# Point mutations in a nanobody against an archaeal Ssb-like protein

The target is the single-stranded DNA binding protein Ssb-like OB fold domain-containing protein from a Candidatus Bathyarchaeota archaeon.

Target sequence: MPTPQPLEQERYQKKQQIDNLRFGMKGIDVKAKIVEVPPIKPGITRWGTECYVSNAMIADETGSIRLSLWNKQIDKVRVGDEVELTNCSVSRFAGQPQLRLRRKSTMSVINHLQREAS

Starting nanobody, numbered sequentially rather than by an antibody scheme: QVQLQESGGGLVQPGGSLRLSCAASGSTSGIVIMGWYRQAPGKQRELVAAIITGNPTIYADSVKGRFTISRDNAKNTVYLQMNSLKPEDTAVYYCTASLFGERGDYWGQGTQVTVSS

A model of the two together, with the target as the first chain:
């Protein structure tokens, strides 16, 4: 039998369920539902430019974690969207794990088929 | 397919309490969030409270400290304990559930809560 396609093996090896996320993990991929996007908080970068942050909550079947969204990232998602995140890292904020998008990370909104009517 | 059955609404005096229940049945594996929305006359639906996989909770600012959401996983049932009720809490309360891997949410039929002297 042929081996799995290399791309699928690479994605599977990096894919994590949320309850497995620990401080310091890097290069992780996650699929999750956006369950909360709090009001935008304004801020200033270390270079004096304006920025905006929302610490969204995302969840899968196993758990939930905060996801830091910055600037235009905030506009890409709404509550109820499912996202595929790549190359994320887990950091600490206020003693709790938080998922962060890094420079090479991606975030894509997944289009699911509509539920069939009962 | 998920069915949500709400109960516990009614008429109560200001300062009183009610407990809403929402039982989920059907294909309930994969529910990542259950919660309550409400809609008052002339207003849009708003989130009241939700409970998420792993037990984090979300509350609207207007209900923090007065409402408590909880879940009984053995019964697939979510409760909303509403204390110190105010006339502003008058609304139809809807139970909702969202599943991972599905677009859209499931909604109950709604239960009326009326807070009036």
């Amino acid at each position: 039998m042929p081996t799995p396609q290399p791309l699928e093996q690479e994605r599977y090896q990096k894919k994590q369920q949320i309850d497995n996320l620990r401080f310091g993990m890097k290069g992780i991929d996650v699929k999750a539902k956006i369950v909360e996007v709090p009001p935008i908080k304004p801020g200033i970068t270390r270079w004096g430019t304006e920025c905006y942050v929302s610490n969204a909550m995302i969840a899968d079947e196993t758990g939930s974690i905060r996801l830091s969204l910055w600037n235009k990232q905030i506009d890409k998602v709404r509550v109820g969207d499912e996202v595929e995140l790549t190359n994320c890292s887990v950091s600490r904020f206020a003693g709790q794990p938080q998922l962060r998008l890094r420079r090479k990370s991606t975030m894509s909104v997944i289009n699911h088929l509509q539920r069939e009517a009962s | 397919q998920v069915q949500l059955q709400e109960s516990g609404g009614g008429l109560v005096q200001p300062g009183g309490s009610l407990r809403l229940s929402c039982a989920a049945s059907g294909s309930t594996s994969g529910i990542v969030i259950m919660g309550w929305y409400r809609q008052a006359p002339g207003k849009q639906r708003e989130l009241v409270a939700a409970i998420i996989t792993g037990n984090p909770t979300i509350y609207a600012d207007s209900v923090k400290g007065r409402f408590t959401i909880s879940r009984d996983n053995a019964k697939n049932t979510v409760y909303l304990q509403m204390n110190s009720l105010k006339p502003e809490d008058t609304a139809v309360y809807y139970c909702t559930a969202s599943l991972f891997g599905e677009r859209g949410d499931y909604w109950g039929q709604g239960t009326q809560v009326t807070v009036s002297s």

None of these binders has been made or assayed, so every structure and binding effect below is a prediction.

## Mutant 1: D105E

The D105E variant, set against the starting nanobody, is predicted to be a stronger binder of the target. The mutation lengthens an acidic side chain in CDR3 by one methylene group while keeping its charge. Neither aspartate nor glutamate makes a steady contact with the target in these models, so the contacts at this position do not explain the gain. D105E is carried forward, and this mutant becomes the current lead.

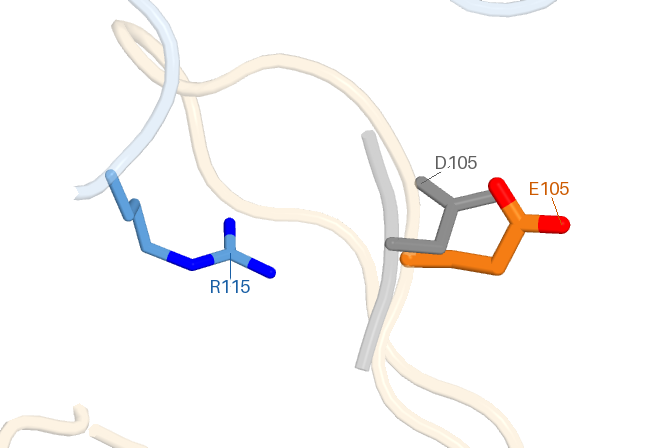
D105E near target R115, with the old side chain in gray, the new one in orange and the target in blue. These views use one predicted model apiece and draw its polar contacts as dashes; the discussion ignores those that don't recur across predictions.

## Mutant 2: T53L

Adding T53L to the current lead should make binding weaker. In CDR2, T53 hydrogen-bonds to the backbone of target D60 and rests against T62 and G63. Leucine keeps that packing, adds target E61 and preserves a backbone hydrogen bond to S64, but it has no hydroxyl to offer D60. Farther away, binder E102 loses its salt bridge and Y106 its hydrogen bond, both to target R115. The extra packing apparently does not make up for these changes, and T53 stays.

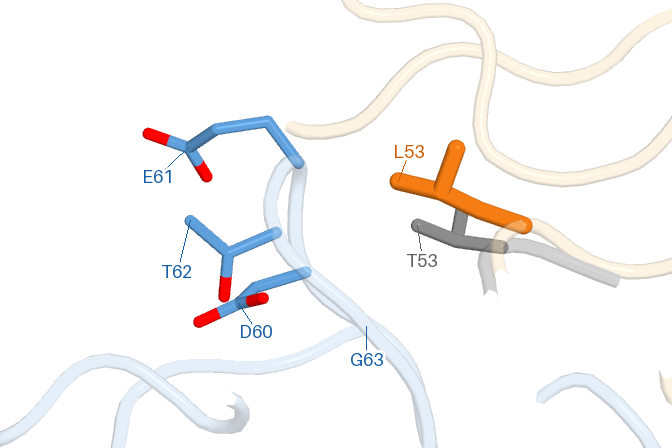
T53L beside target D60, E61, T62 and G63.

## Mutant 3: F100M

Predicted binding after F100M is about the same as for the current lead. F100, in CDR3, lies against target K31, A32, E61 and E82. Methionine retains all of these and also reaches D60, although binder R103 loses its packing on target H112 and its backbone hydrogen bond to R115. Lysine and glutamate have nonpolar stems beneath their charged tips, and a long, flexible side chain can plausibly cover them much as a ring does. With no clear gain, the lead keeps F100.

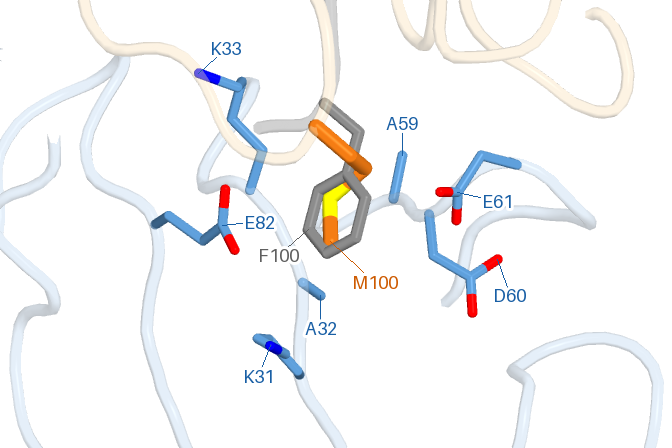
F100M among target K31, A32, K33, A59, D60, E61 and E82.

## Mutant 4: E102T

For E102T, the computed affinity is lower than that of the current lead. E102 ties CDR3 to the target through a backbone hydrogen bond to K33 and a salt bridge with R115. Threonine, short and uncharged, makes neither and only grazes target K33 and E82. Binder R103 also lets go of target H112 and R115, and Y106 loses its hydrogen bond to R115. The glutamate therefore seems to help position the rest of its loop, and it is retained.

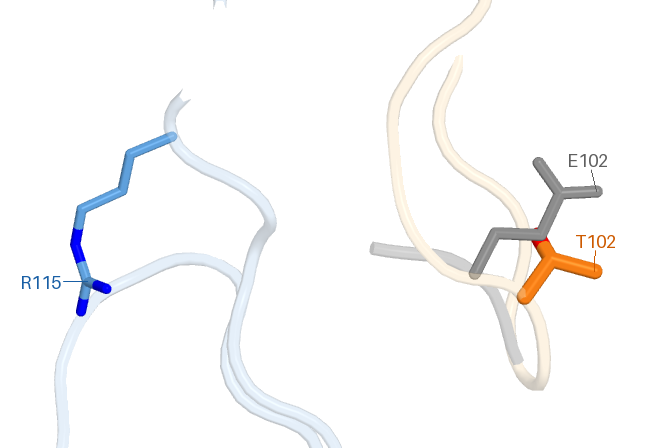
E102T shown with target R115.

## Mutant 5: E102L

Swapping in E102L is expected to leave the nanobody a weaker binder. Leucine preserves the backbone hydrogen bond to target K33, but a hydrocarbon side chain cannot pair with the charge of R115. Binder R103 and Y106 lose the same contacts as with threonine. Keeping the backbone bond is evidently not enough, which points to the carboxylate as the missing feature. The lead is unchanged.

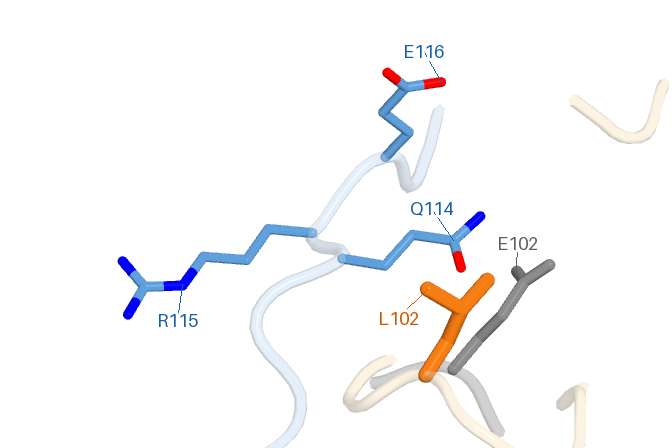
E102L near target Q114, R115 and E116.

## Mutant 6: F100P

Compared with the current lead, the F100P variant is predicted to be a far weaker binder. No reliable bound arrangement emerges, so there are no new contacts to inspect. Proline removes the broad side chain that covered target K31, A32, E61 and E82, and it also restricts the backbone and eliminates an amide hydrogen. Either the lost surface or a distorted CDR3 could be responsible. The mutation is discarded.

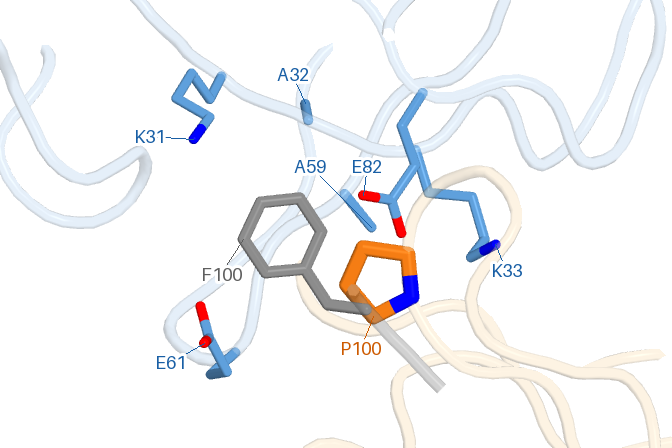
F100P laid onto the earlier design's pose, with target K31, A32, K33, A59, E61 and E82.

## Mutant 7: G101L

Introducing G101L should make binding much weaker. G101 in CDR3 forms a backbone hydrogen bond to target E82, whereas leucine loses this bond and merely brushes K31 and E82. The disturbance spreads: binder F100 leaves target E82, E102 loses its salt bridge with R115, and V32 comes off A59, while T53 gains packing on E61. Glycine probably permits a close approach or a backbone turn that a bulky residue cannot reproduce. The lead keeps G101.

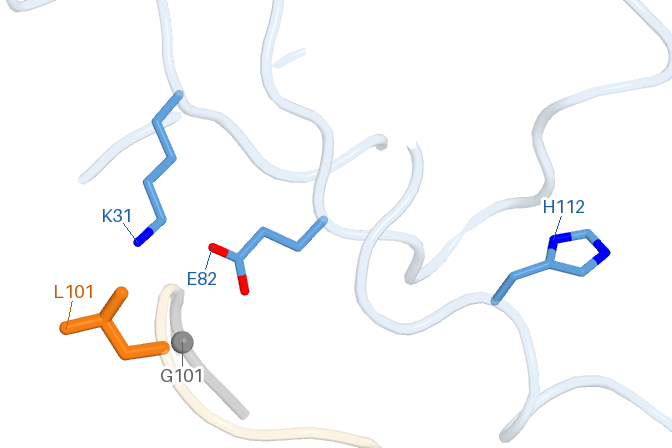
G101L beside target K31, E82 and H112.

## Mutant 8: I52G

Modelled binding after I52G is far weaker than for the current lead. I52 in CDR2 makes a hydrophobic contact with V35, on a target strand. With glycine in its place, the complex cannot be modelled with confidence. Removing the whole side chain would be expected to leave a gap over the valine and may also loosen CDR2, although neither effect can be confirmed without a dependable structure. I52 stays.

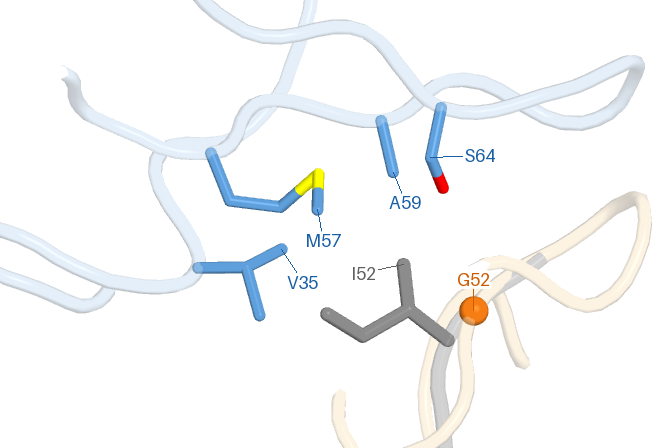
I52G shown with target V35, M57, A59 and S64.

## Mutant 9: F100L

The F100L mutant has a lower predicted affinity than the current lead. Leucine still touches target A32 and E82, but it trades K31 and E61 for K33 and D60. Binder T53 picks up target E61, while the R103 backbone bond and Y106 packing at target R115 disappear. Since methionine is tolerated here, hydrophobicity alone seems insufficient: the shorter, forked leucine may lack the reach to span the patch. The mutation is not kept.

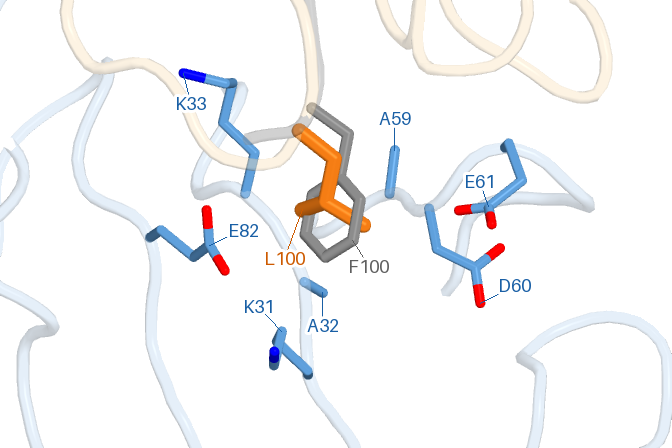
F100L among target K31, A32, K33, A59, D60, E61 and E82.

## Mutant 10: F100E

Exchanging phenylalanine for glutamate in F100E is expected to leave a far weaker binder. The prediction does not settle on a trustworthy complex. Although target K31 might offer a counter-charge, the site that F100 occupies also includes the acidic E61 and E82, with D60 close by. Repulsion and the cost of stripping water from a carboxylate are likely explanations. F100 remains in the lead.

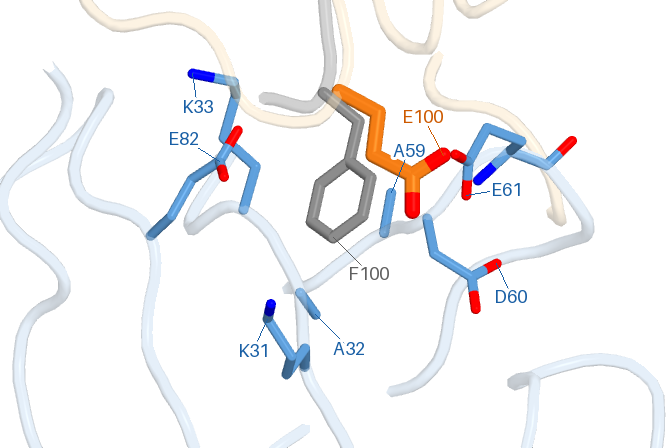
F100E laid onto the earlier design's pose, with target K31, A32, K33, A59, D60, E61 and E82.

## Mutant 11: I33N

Relative to the current lead, the I33N variant is a weaker binder in the prediction. I33 in CDR1 shares target V35 with binder I52. Asparagine still touches this valine, but its polar amide finds no hydrogen-bonding partner in a hydrocarbon side chain. Binder V32 also loses target A59, and R103 loses H112 and R115. A contact can thus persist while its chemistry probably becomes less favorable. I33 is retained.

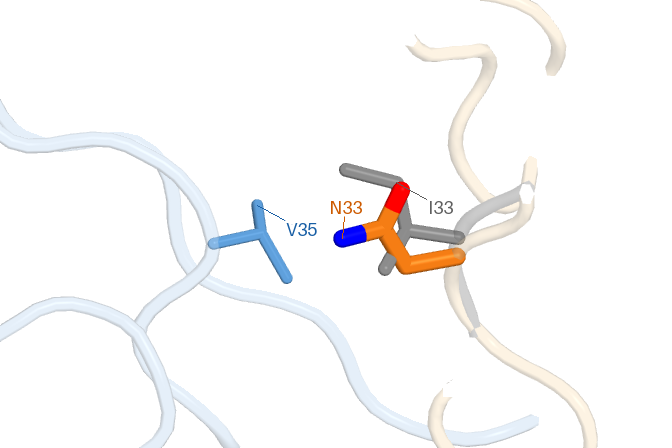
I33N against target V35.

## Mutant 12: E102M

Adding E102M to the current lead should weaken binding. Methionine approximates the length of glutamate and keeps the backbone hydrogen bond to target K33, but it cannot form the salt bridge with R115. Once again, binder R103 releases target H112 and R115, and Y106 loses its hydrogen bond to R115. Length without charge appears inadequate, so the lead keeps E102.

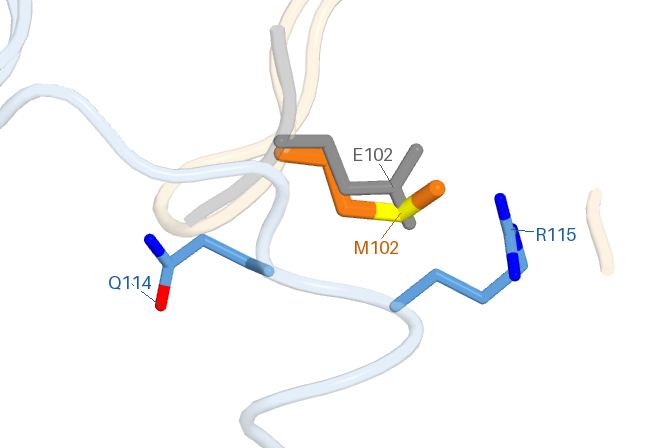
E102M near target Q114 and R115.

## Mutant 13: E102D

Binding after E102D is computed to be weaker than for the current lead. Aspartate retains the negative charge and the backbone bond to target K33, yet the salt bridge with R115 is lost. So are the hydrogen bonds from binder R103 and Y106 to that arginine, and the packing of V32 on target A59. Together with the neutral replacements, this suggests that the position needs both the charge and the reach of glutamate. The lead is unchanged.

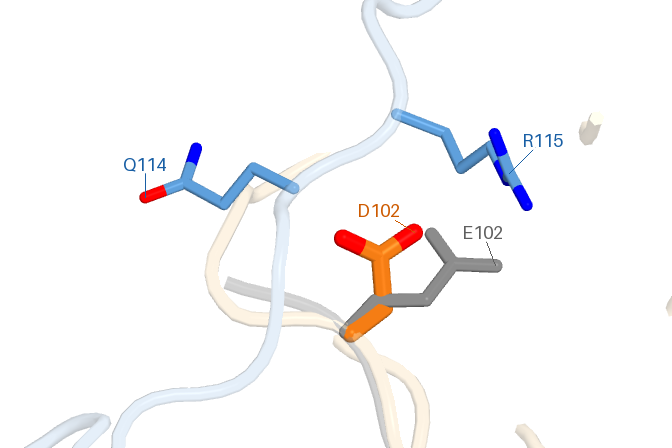
E102D near target Q114 and R115.

## Mutant 14: T53I

For T53I, the predicted affinity is higher than that of the current lead. Isoleucine gives up the hydrogen bond to the target D60 backbone, packs against E61, T62 and G63, and keeps the backbone bond to S64. Binder I52 now reaches target M57, and E102 packs against R115, although Y106 loses its hydrogen bond there.

Leucine has the same local partners yet fares worse, so those contacts alone cannot explain the result. Isoleucine, like threonine, branches at the beta carbon, and it may preserve the shape of CDR2 while adding nonpolar surface. T53I joins D105E in the current lead.

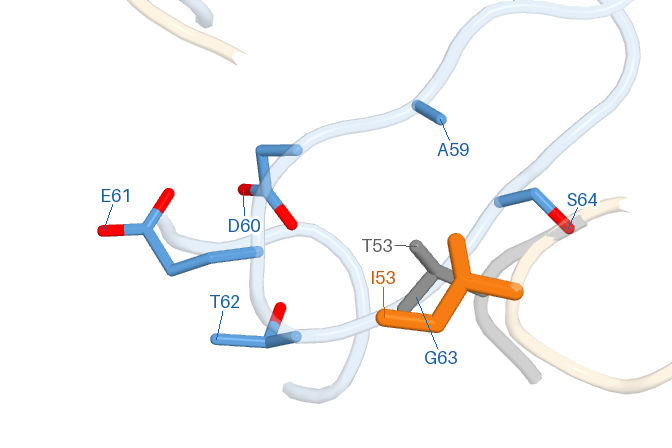
T53I beside target A59, D60, E61, T62, G63 and S64.

## Mutant 15: L99V

Swapping in L99V is expected to leave the nanobody about as good a binder as the current lead. Both leucine and valine at this CDR3 position make only glancing contact with target K33 and E82, so shortening the side chain probably removes little from the interface. Binder E102 loses its packing on target R115, without an evident cost. The lead keeps L99.

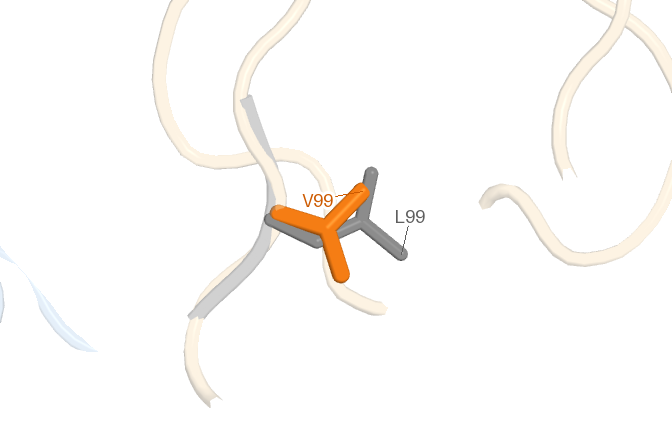
Close-up of L99V, with no target residue near enough to be drawn.

## Mutant 16: V32L

The V32L variant, set against the current lead, is predicted to be a far weaker binder. V32 in CDR1 sits against target A59 and D60. Leucine keeps both and adds K33, but binder S98 loses its own contact with target K33, and I52 comes away from M57. The larger residue may wedge the neighboring loops out of position, though these modest contact changes do not fully account for so large a drop. V32 stays.

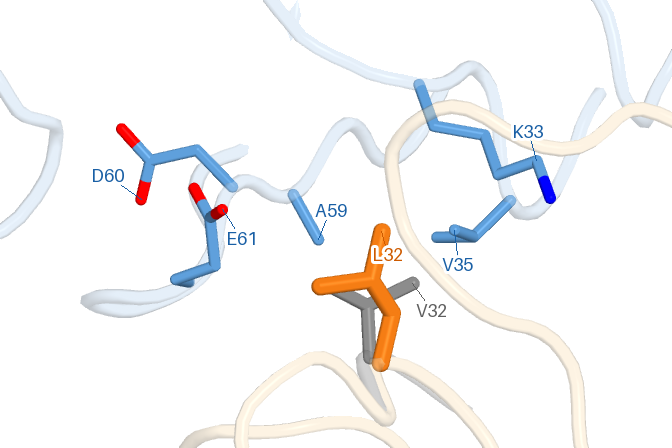
V32L among target K33, V35, A59, D60 and E61.

## The final design and what the target favors

The best design is mutant 14, D105E/T53I. It is predicted to bind far better than the starting nanobody, and its interface is modelled with confidence.

Final sequence: QVQLQESGGGLVQPGGSLRLSCAASGSTSGIVIMGWYRQAPGKQRELVAAIIIGNPTIYADSVKGRFTISRDNAKNTVYLQMNSLKPEDTAVYYCTASLFGERGEYWGQGTQVTVSS

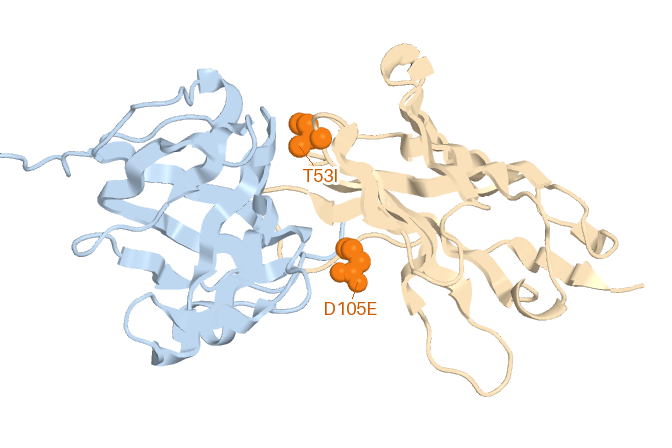
The final complex, with the target in pale blue, the binder in pale orange and the side chains changed by D105E/T53I as orange spheres.

The predictions favor nonpolar, beta-branched side chains in CDR1 and CDR2. Binder I33 and I52 cover target V35, with I52 extending to M57, and the compact V32 fits against A59 and D60. At binder position 53, isoleucine is preferred for the target loop around E61 and T62, where the threonine hydroxyl is dispensable.

In CDR3, they favor phenylalanine or methionine at position 100 to span target K31, A32, E61 and E82, followed by glycine at 101 for the backbone bond to E82. Glutamate outperforms every alternative tried at 102, where it bonds to target K33 through its backbone and reaches R115, although the final model shows packing on that arginine rather than a salt bridge. Glutamate is also preferred to aspartate at 105. It makes a backbone hydrogen bond to target R115 in the final model, but the reason for its advantage remains uncertain. Position 99 accepts leucine or valine.

The changes to avoid, according to these predictions, are added bulk at binder positions 32 and 101, a polar residue at 33, removal of the side chain at 52, leucine at 53, proline, glutamate or leucine at 100, and a shorter or uncharged residue at 102.